# Editing a minibinder against a HEPN AbiU2-like protein

The target is a HEPN AbiU2-like domain-containing protein from Hyphomicrobiales.

Target sequence: MAVETKLIELPEVPDLAGRLDRIRSISREIELLPDETYAPQGSFLADVEWFSLAAVTKSTSNANAFELLVNARNTVAAAAVVRMQIEAAMRLFGLTLVDDIEDAGTKLMHGAKYSSLKLAGTKDALRDKILHEELSKEYEWVSESYEATSAYVHLDRMNVTSKLTHLDHDTFFNLSGVDAKWPESAYYDLADTFYIALRMTRNLLQAFLAERPQPEARAAILQKWREERDGKDRYDGEGTQ

Starting binder sequence: MSRKKKRKLRRMTRLYLNDMADIVGLIEEEIRTGNNEDTIRALLSDLEDEFDRLVSFVKRMYAS

Predicted structure:
């Protein structure tokens, strides 16, 4: 499932342990982003940044789950975790695709479904198809990886046929999702895809946190509202303040 | 350019710069460890591609 990425080649690592090590390392980078991303004194987290912090927790949780599942040789569940990480990155990126990111962040923080958000300048809902197509314009590997991880998530004839054809012989199969005899090299592409998804997520999160709003922007917004209120009274000629 | 459009420009520019910084880090590591010419050429091509995406994005934002 390795996807050729035109954005970044991965450093060579010799084995699965090295791949899991760099996943653990980037997960720690993501965990520290809120504290380590520079912003001027007095910067604050608006709704869009608060929503983005859910992706920090989701990413670190996914990294922990991925390592546990790969160590247990649970391929299907590990692939599902990769899919969830790609979706997290897609939803962060999707916030850059709306007309008004601050409004979108507020809607999401008040419980709106993500699909209630619209692609800027259109009425098209930001469903998964639009998200991975738009993200692939910036990160060409995304659509292939999204589709490849979907093959592990969907129940299909091949999975059913290979597991159930031996029921005719009066023997019970262990129908566990554990692939105990798979070599570690069978997990290289999955781990590399997961690492790339985490790296994209880290870069998105850093960009959001670095551009969090400043106190002067808030004051300017409040002053503009005051001027509109006062200017409307003065210029409208109505004495009904 | 609107204030919302300027924030989008800054966020996306930061994102592209983050991706470019990753590629630069890979070049630095390769020079330090293996210094393989084919690997460095591939990374330079990736860096050029990412820079071109940044340039295209910025041009699109100013074309309104």
């Amino acid at each position: 499932m390795a996807v050729e990425t035109k954005l970044i080649e991965l450093p060579e690592v010799p084995d699965l342990a090295g791949r899991l090590d760099r996943i653990r390392s980037i997960s720690r980078e993501i965990e520290l982003l809120p504290d380590e991303t520079y912003a001027p004194q007095g910067s604050f987290l608006a709704d869009v940044e608060w929503f983005s912090l859910a992706a920090v927790t989701k990413s670190t949780s996914n990294a922990n789950a991925f390592e546990l599942l790969v160590n247990a040789r649970n391929t299907v569940a590990a692939a599902a975790v990769v899919r969830m990480q790609i979706e997290a990155a897609m939803r962060l990126f999707g916030l850059t695709l709306v007309d008004d990111i601050e409004d979108a962040g507020t809607k999401l923080m008040h419980g709106a479904k993500y699909s209630s958000l619209k692609l800027a300048g259109t009425k098209d809902a930001l469903r998964d198809k639009i998200l991975h197509e738009e993200l692939s314009k910036e990160y060409e590997w995304v659509s292939e990886s999204y589709e490849a991880t979907s093959a592990y998530v969907h129940l299909d004839r091949m999975n059913v046929t290979s597991k159930l054809t031996h029921l005719d012989h009066d023997t019970f199969f262990n129908l566990s999702g554990v692939d105990a005899k798979w070599p570690e090299s069978a997990y290289y592409d999955l781990a590399d895809t997961f690492y790339i998804a985490l790296r994209m997520t880290r870069n998105l999160l850093q960009a959001f946190l670095a551009e969090r709003p400043q106190p002067e922007a808030r004051a300017a917004i409040l002053q503009k509202w005051r001027e509109e209120r006062d200017g409307k009274d003065r210029y409208d000629g109505e004495g009904t303040q | 350019m609107s204030r919302k459009k300027k924030r989008k420009l800054r966020r996306m520019t930061r994102l592209y710069l983050n991706d470019m910084a990753d590629i630069v880090g890979l070049i630095e590591e390769e020079i330090r460890t293996g210094n393989n010419e084919d690997t460095i050429r591939a990374l330079l091509s990736d860096l050029e591609d990412e820079f071109d995406r940044l340039v295209s994005f910025v041009k699109r934002m100013y074309a309104s």

All structures and binding outcomes here are computational estimates, and none has been measured.

## 1. R11H+L15P+R53M

On the binder's first helix, R11 forms a salt bridge with target E49 and lies against I101, F208 and E211, while L15 rests on target Y139, N203 and L204. On the second helix, R53 pairs with target E140.

Predicted affinity is lower, so the starting binder remains the parent sequence. The complex is too uncertain to read contacts from. Proline in a helix is an obvious suspect, but the three edits cannot be separated.

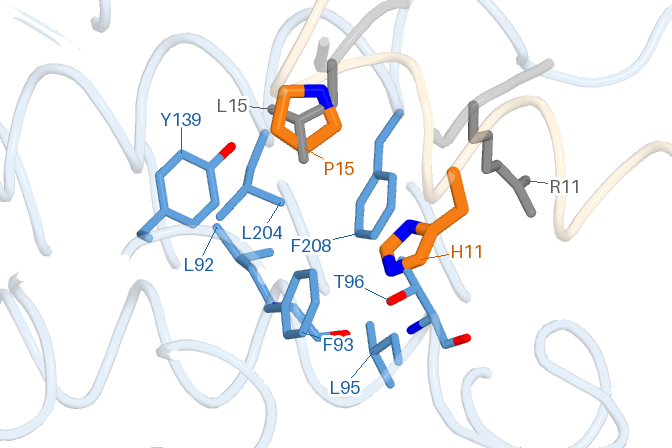
R11H+L15P laid onto the parent sequence's pose near target F93, Y139, L204 and F208, with old side chains gray, new ones orange and target residues blue. These views use one predicted model apiece and draw its polar contacts as dashes; the discussion ignores those that don't recur across predictions.

## 2. K8T+D22V+T39D

Binder D22, on the first helix, lies against target R199, forms a salt bridge with R202 and hydrogen-bonds to N203. Binder K8 only grazes target T96, and binder T39 has no lasting partner.

The calculation disfavors this design and gives it no reliable placement. Valine cannot make the aspartate's polar bonds, which may contribute, though the other edits could too.

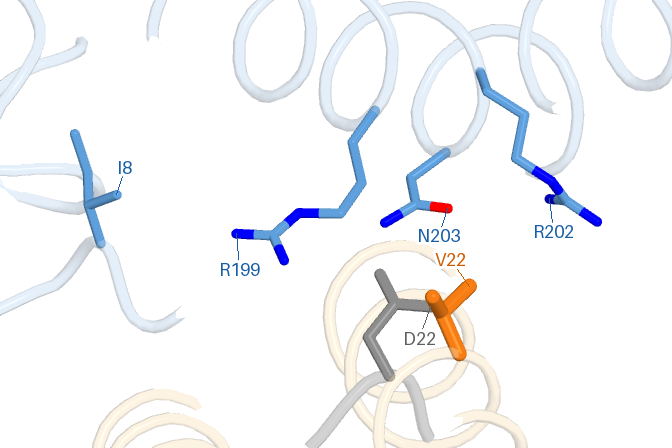
D22V beside target R199, R202 and N203.

## 3. R10H

R10, on the binder's first helix, lies along target E211 in a salt bridge. With histidine, predicted affinity drops and the binding geometry is unresolved. A shorter, mostly neutral side chain is probably a poor partner for that glutamate.

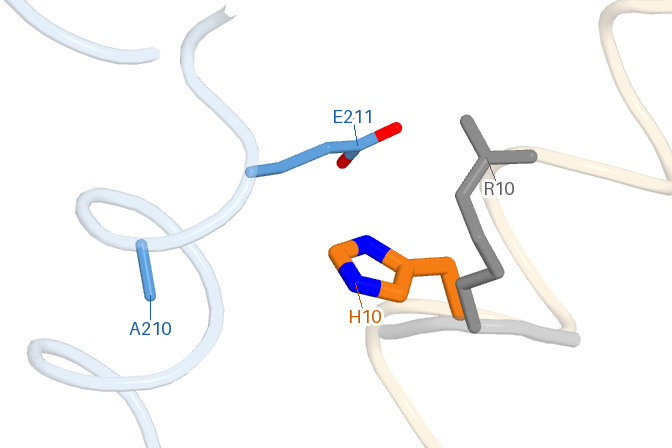
R10H with target A210 and E211.

## 4. D22E

This edit lengthens the binder acid that meets target R199, R202 and N203 by one methylene. It is disfavored, and no dependable complex emerges. Since the charge is unchanged, the likely problem is reach: a short side chain may suit this polar cluster better.

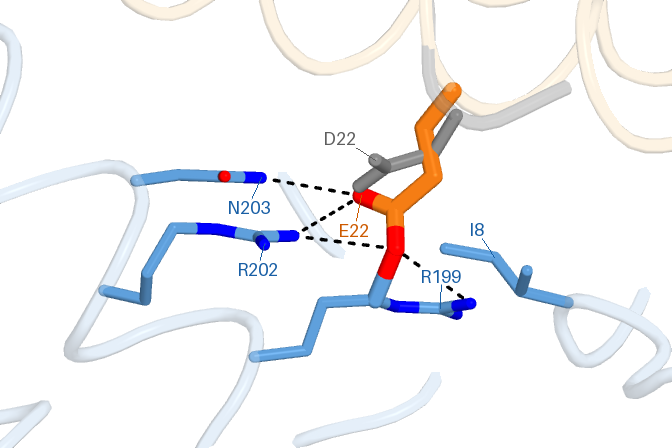
D22E near target R199, R202 and N203.

## 5. R53V

Valine replaces the second-helix arginine that pairs with target E140. Predicted affinity is lower. The new contacts cannot be assigned with confidence, but valine lacks the length and charge for that salt bridge, a plausible source of the loss.

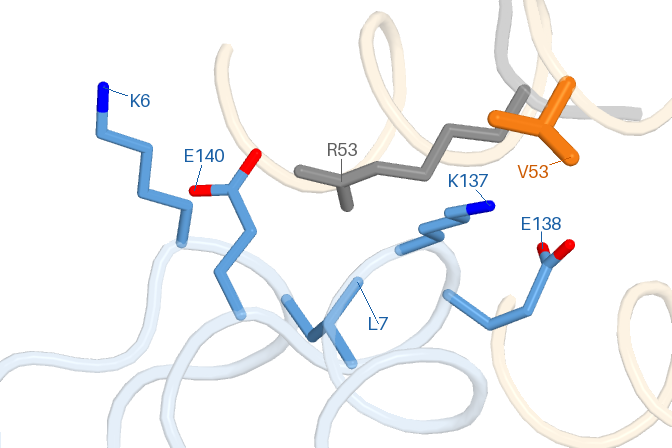
R53V laid onto the parent sequence's pose, near target K137, E138 and E140.

## 6. N18T

Binder N18, midway along the first helix, rests on target N203 and hydrogen-bonds to its backbone and to Q206. Threonine is disfavored by the calculation, leaving the parent sequence unchanged. With the placement uncertain, one can only infer that this β-branched residue misses the amide's partners or sits less comfortably in the helix.

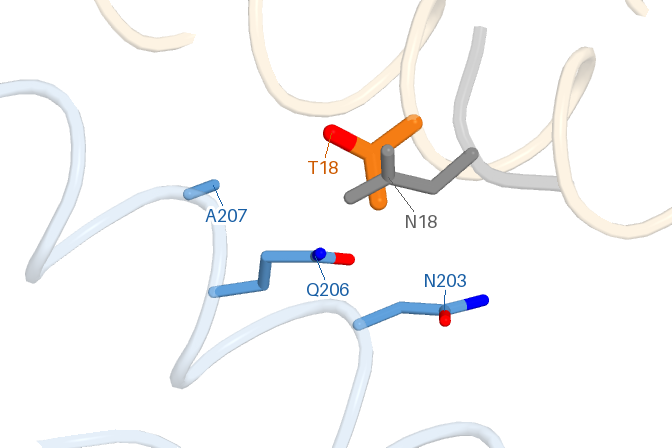
N18T alongside target N203, Q206 and A207.

## 7. D19Q

The neighboring binder residue, D19, lies against target Y139 and hydrogen-bonds to both Y139 and N203. Predicted affinity is much higher with glutamine, and D19Q enters the parent sequence.

Q19 keeps the hydrogen bond to target N203 and reaches M200, while binder E50 now hydrogen-bonds to target Y139. A longer, neutral amide probably suits this partly nonpolar spot because it is cheaper to bury than a carboxylate. Elsewhere, binder D46 no longer crowds the like charge of target E9, though binder M12 loses its contact with target F93.

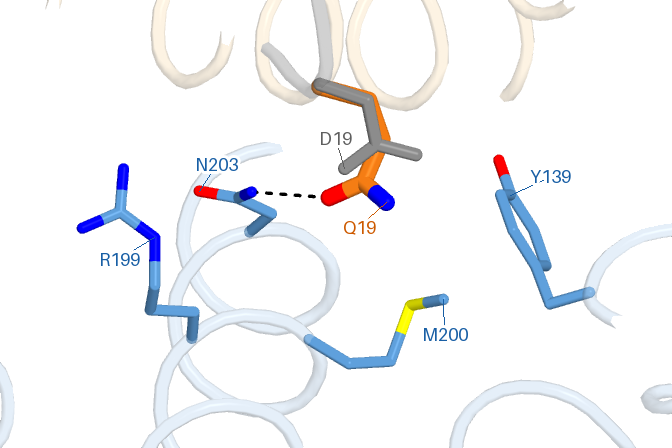
D19Q among target Y139, R199, M200 and N203.

## 8. D46L

D46, on the binder's second helix, now just brushes target L7, I8 and E9. The calculation disfavors leucine here. It does settle against those same residues, so the contacts do not explain the loss.

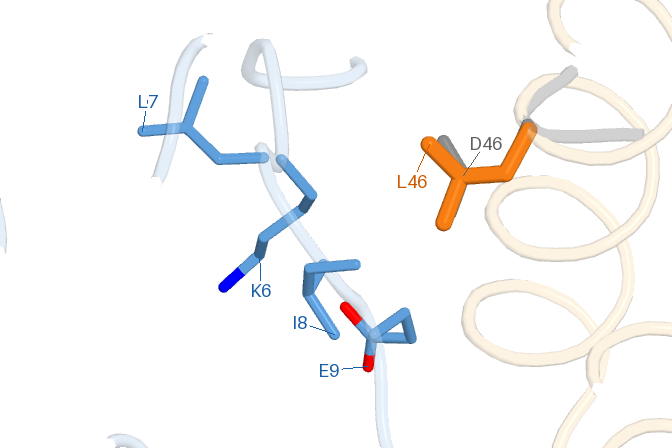
D46L next to target K6, L7, I8 and E9.

## 9. R11I

In the parent sequence, R11 forms salt bridges with target E49 and E102 and lies across I101, F208 and E211. Isoleucine is strongly favored and is carried forward with D19Q.

I11 gives up the salt bridges but stays against target F208 and E211. Binder R7 now touches target I101 and pairs with both E49 and E102. The likely reading is that the surface around target F208 prefers a compact hydrophobic group, with the acids served from one helical turn away.

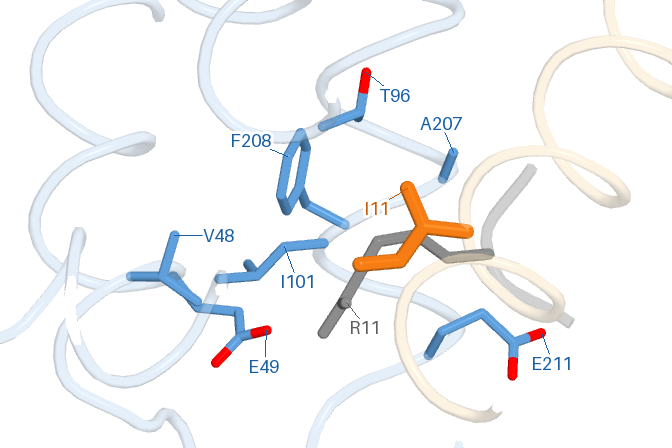
R11I with target E49, I101, A207, F208 and E211.

## 10. R7F

Phenylalanine replaces binder R7, the partner of target E49, E102 and I101. Predicted affinity is about the same, and the parent sequence keeps its arginine. The ring lies against target V48, I101, E102 and E211, so added packing may offset the lost salt bridges.

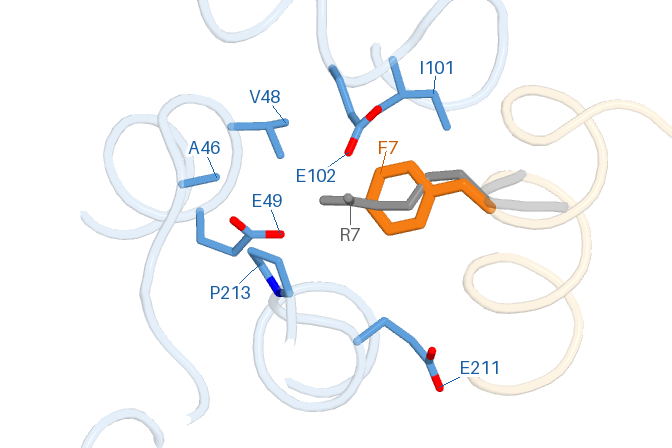
R7F among target V48, E49, I101, E102 and E211.

## 11. D22T+L43K+D49E

Binder D22 still engages target R199, R202 and N203. On the second helix, L43 has no persistent contact and D49 pairs with target K6.

The calculation is essentially indifferent, and the edits are not kept. T22 rests on target R199 and hydrogen-bonds to R202 and N203. Binder K43 skims target E9 and L10, and the binder's new E49 finds no regular partner. A short polar residue may be enough at position 22, although effects could be cancelling.

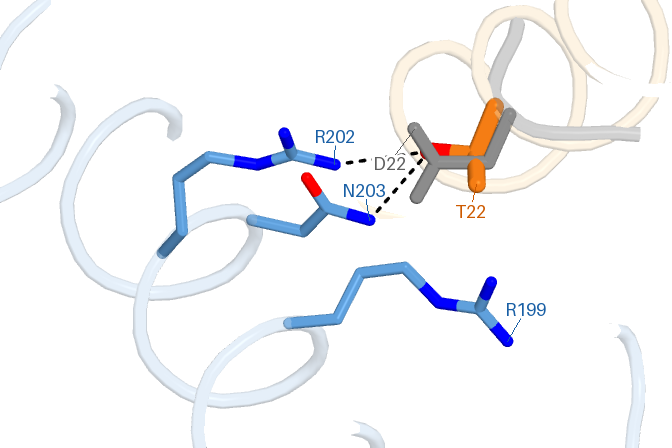
D22T facing target R199, R202 and N203.

## 12. K8L

Binder K8, early in the first helix, donates a hydrogen bond to the backbone of target T96. Leucine leaves predicted affinity roughly unchanged, so lysine stays. L8 sits against target T96 and I101, apparently an even trade of polar bonding for nonpolar contact.

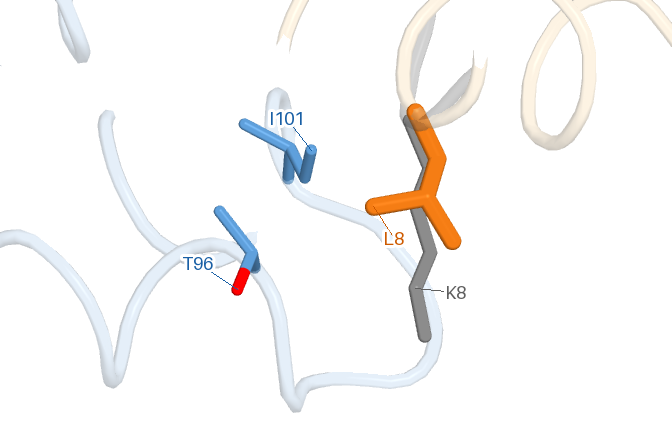
K8L beside target T96 and I101.

## 13. R14F

R14, on the binder's first helix, lies over target A207 and A210 and forms a salt bridge with E211. This edit is disfavored. F14 still covers the alanines but offers the glutamate no charge, which suggests that arginine contributes through its tip as well as its aliphatic stem.

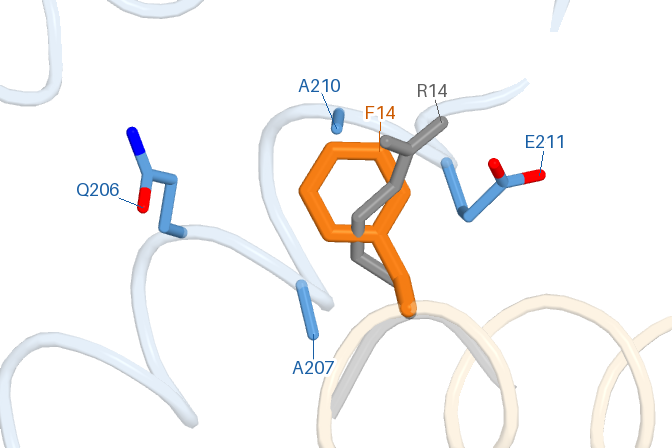
R14F near target A207, A210 and E211.

## 14. K8D+I11Y+A42N

Binder K8 bonds to the backbone of target T96, binder I11 touches target F208 and E211, and A42 on the second helix has no consistent partner. Predicted affinity is far lower with these three edits.

D8 loses the backbone bond, Y11 hydrogen-bonds to target E49 while touching I101, F208 and E211, and N42 meets target E9. Binder K4 also loses its hold on target D99 and D100. An added acid near that acidic loop, or excess bulk at position 11, could be responsible, but neither is tested alone.

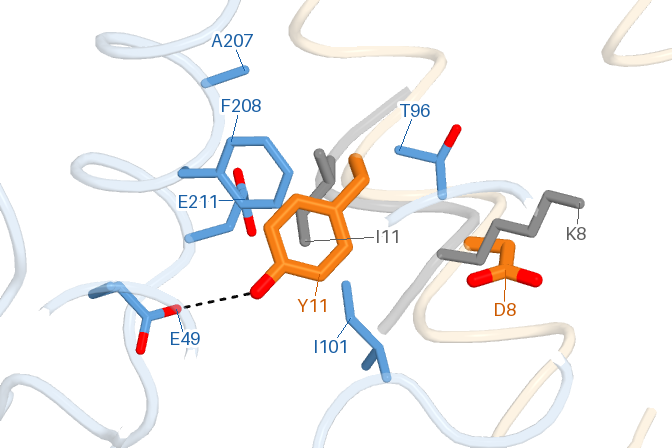
K8D+I11Y with target E49, T96, I101, F208 and E211.

## 15. I11L

Binder I11, against target F208 and E211, is exchanged for its isomer. The calculation has no clear preference, and isoleucine remains. Leucine keeps those contacts and adds target I101, so aliphatic character and size seem to matter more than branching.

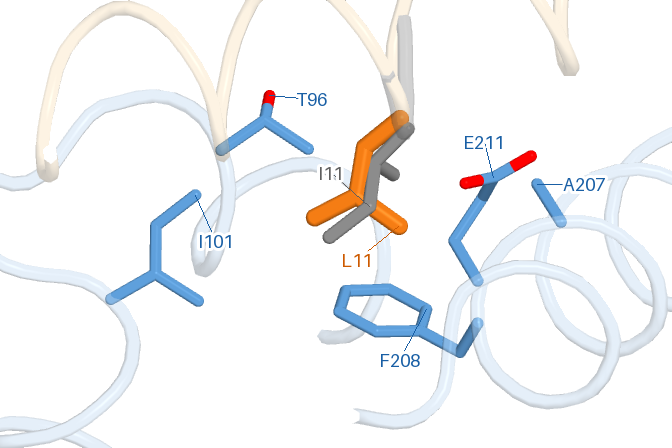
I11L beside target I101, F208 and E211.

## 16. R53V

The edit from design 5 returns in a different setting: binder R53 now lies along target E138 and Y139 and hydrogen-bonds to the E138 backbone. It is strongly disfavored.

V53 makes no sustained contact with the target, and contacts shift as far away as binder K4 and K8. In both settings, the long arginine appears to tie the second helix to this stretch of the target.

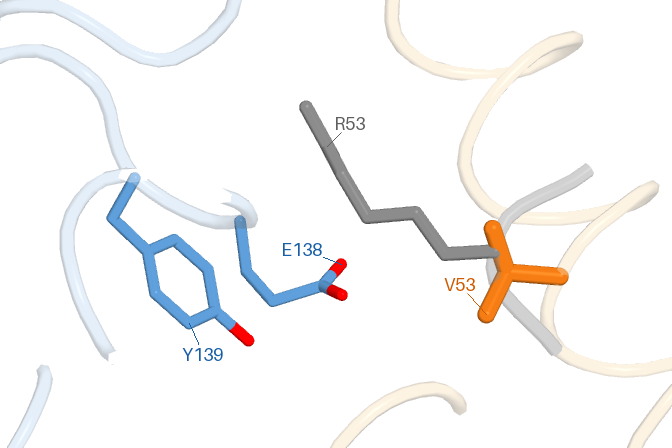
R53V opposite target E138 and Y139.

## 17. L15F+L26D+G34N

All three positions are on the binder's first helix. L15 touches target N203 and L204, L26 rests on target P11, and G34 has no regular contact. Predicted affinity is higher, and all three edits join the parent sequence.

F15 spans target Y139, M200, N203 and L204, while binder Q19 gives up its packing against Y139 and M200. D26 stays on target P11 and adds a salt bridge to R199. N34 hydrogen-bonds to the backbone of target E12, as binder E30 now does too. Fuller hydrophobic packing, charge pairing and backbone bonding may each help, but the credit belongs to the set.

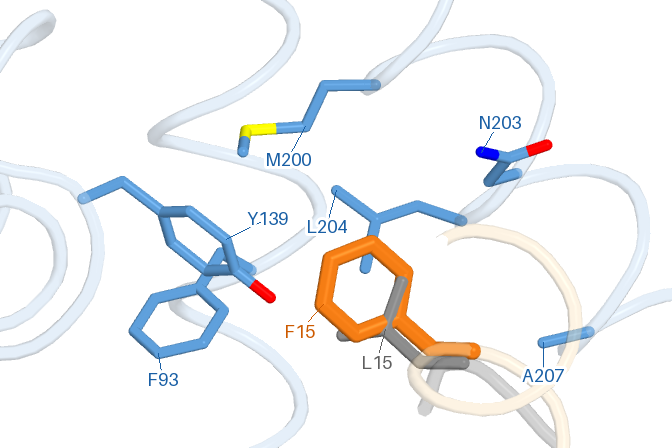
L15F among target Y139, M200, N203 and L204.

## 18. Y16F+N18F+T39Q

Binder Y16 hydrogen-bonds to target E138, and binder N18 to target Q206 and the N203 backbone. T39, on the second helix, makes only glancing contact with target E9, L10 and E12.

Predicted affinity holds about level, and the parent sequence stands. F16 loses the bond to target E138, while F18 exchanges hydrogen bonds for packing against target N203, Q206 and A207. Q39 bonds to target E9 and the L10 backbone and touches E12. Gains and losses plausibly balance.

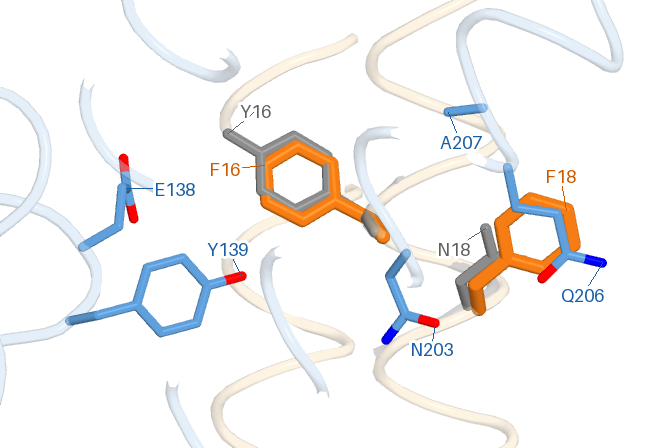
Y16F+N18F with target E138, Y139, N203, Q206 and A207.

## The best design and what the target wants

Design 17 is the best overall, with far higher predicted affinity than the start. It carries R11I+L15F+D19Q+L26D+G34N.

Final binder sequence: MSRKKKRKLRIMTRFYLNQMADIVGDIEEEIRTNNNEDTIRALLSDLEDEFDRLVSFVKRMYAS

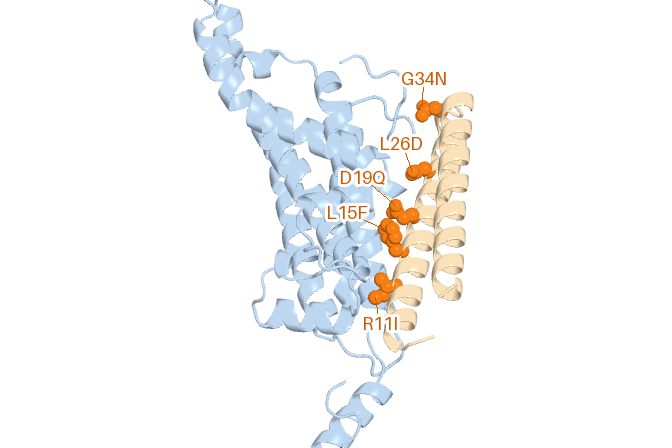
The whole final complex, with the target pale blue, the binder pale orange and the side chains that differ from the start as orange spheres.

The predictions favor a binder whose first helix presents an uncharged center to the target. The clearest preferences are isoleucine or leucine at position 11, against target F208, and glutamine over aspartate at 19, bonding to target N203. Phenylalanine at 15 on the target's Y139, M200 and L204 patch, aspartate at 26 beside target R199, and asparagine at 34 by the target's E12 backbone are favored as a group.

Around that center, the calculation prefers arginines at binder positions 10 and 14 for target E211, and especially at 53 for target E138 and Y139. Position 22 appears to want a short polar side chain facing target R202 and N203, and asparagine is favored over threonine at 18. Positions 7 and 8 tolerate the hydrophobic replacements tried, without gain.

The predictions argue against replacing the arginines at 10, 14 and 53, lengthening the acid at 22, or placing leucine at 46. Proline at 15, valine at 22, aspartate at 8, and histidine or tyrosine at 11 are also suspect, although each appears only in combination with other edits.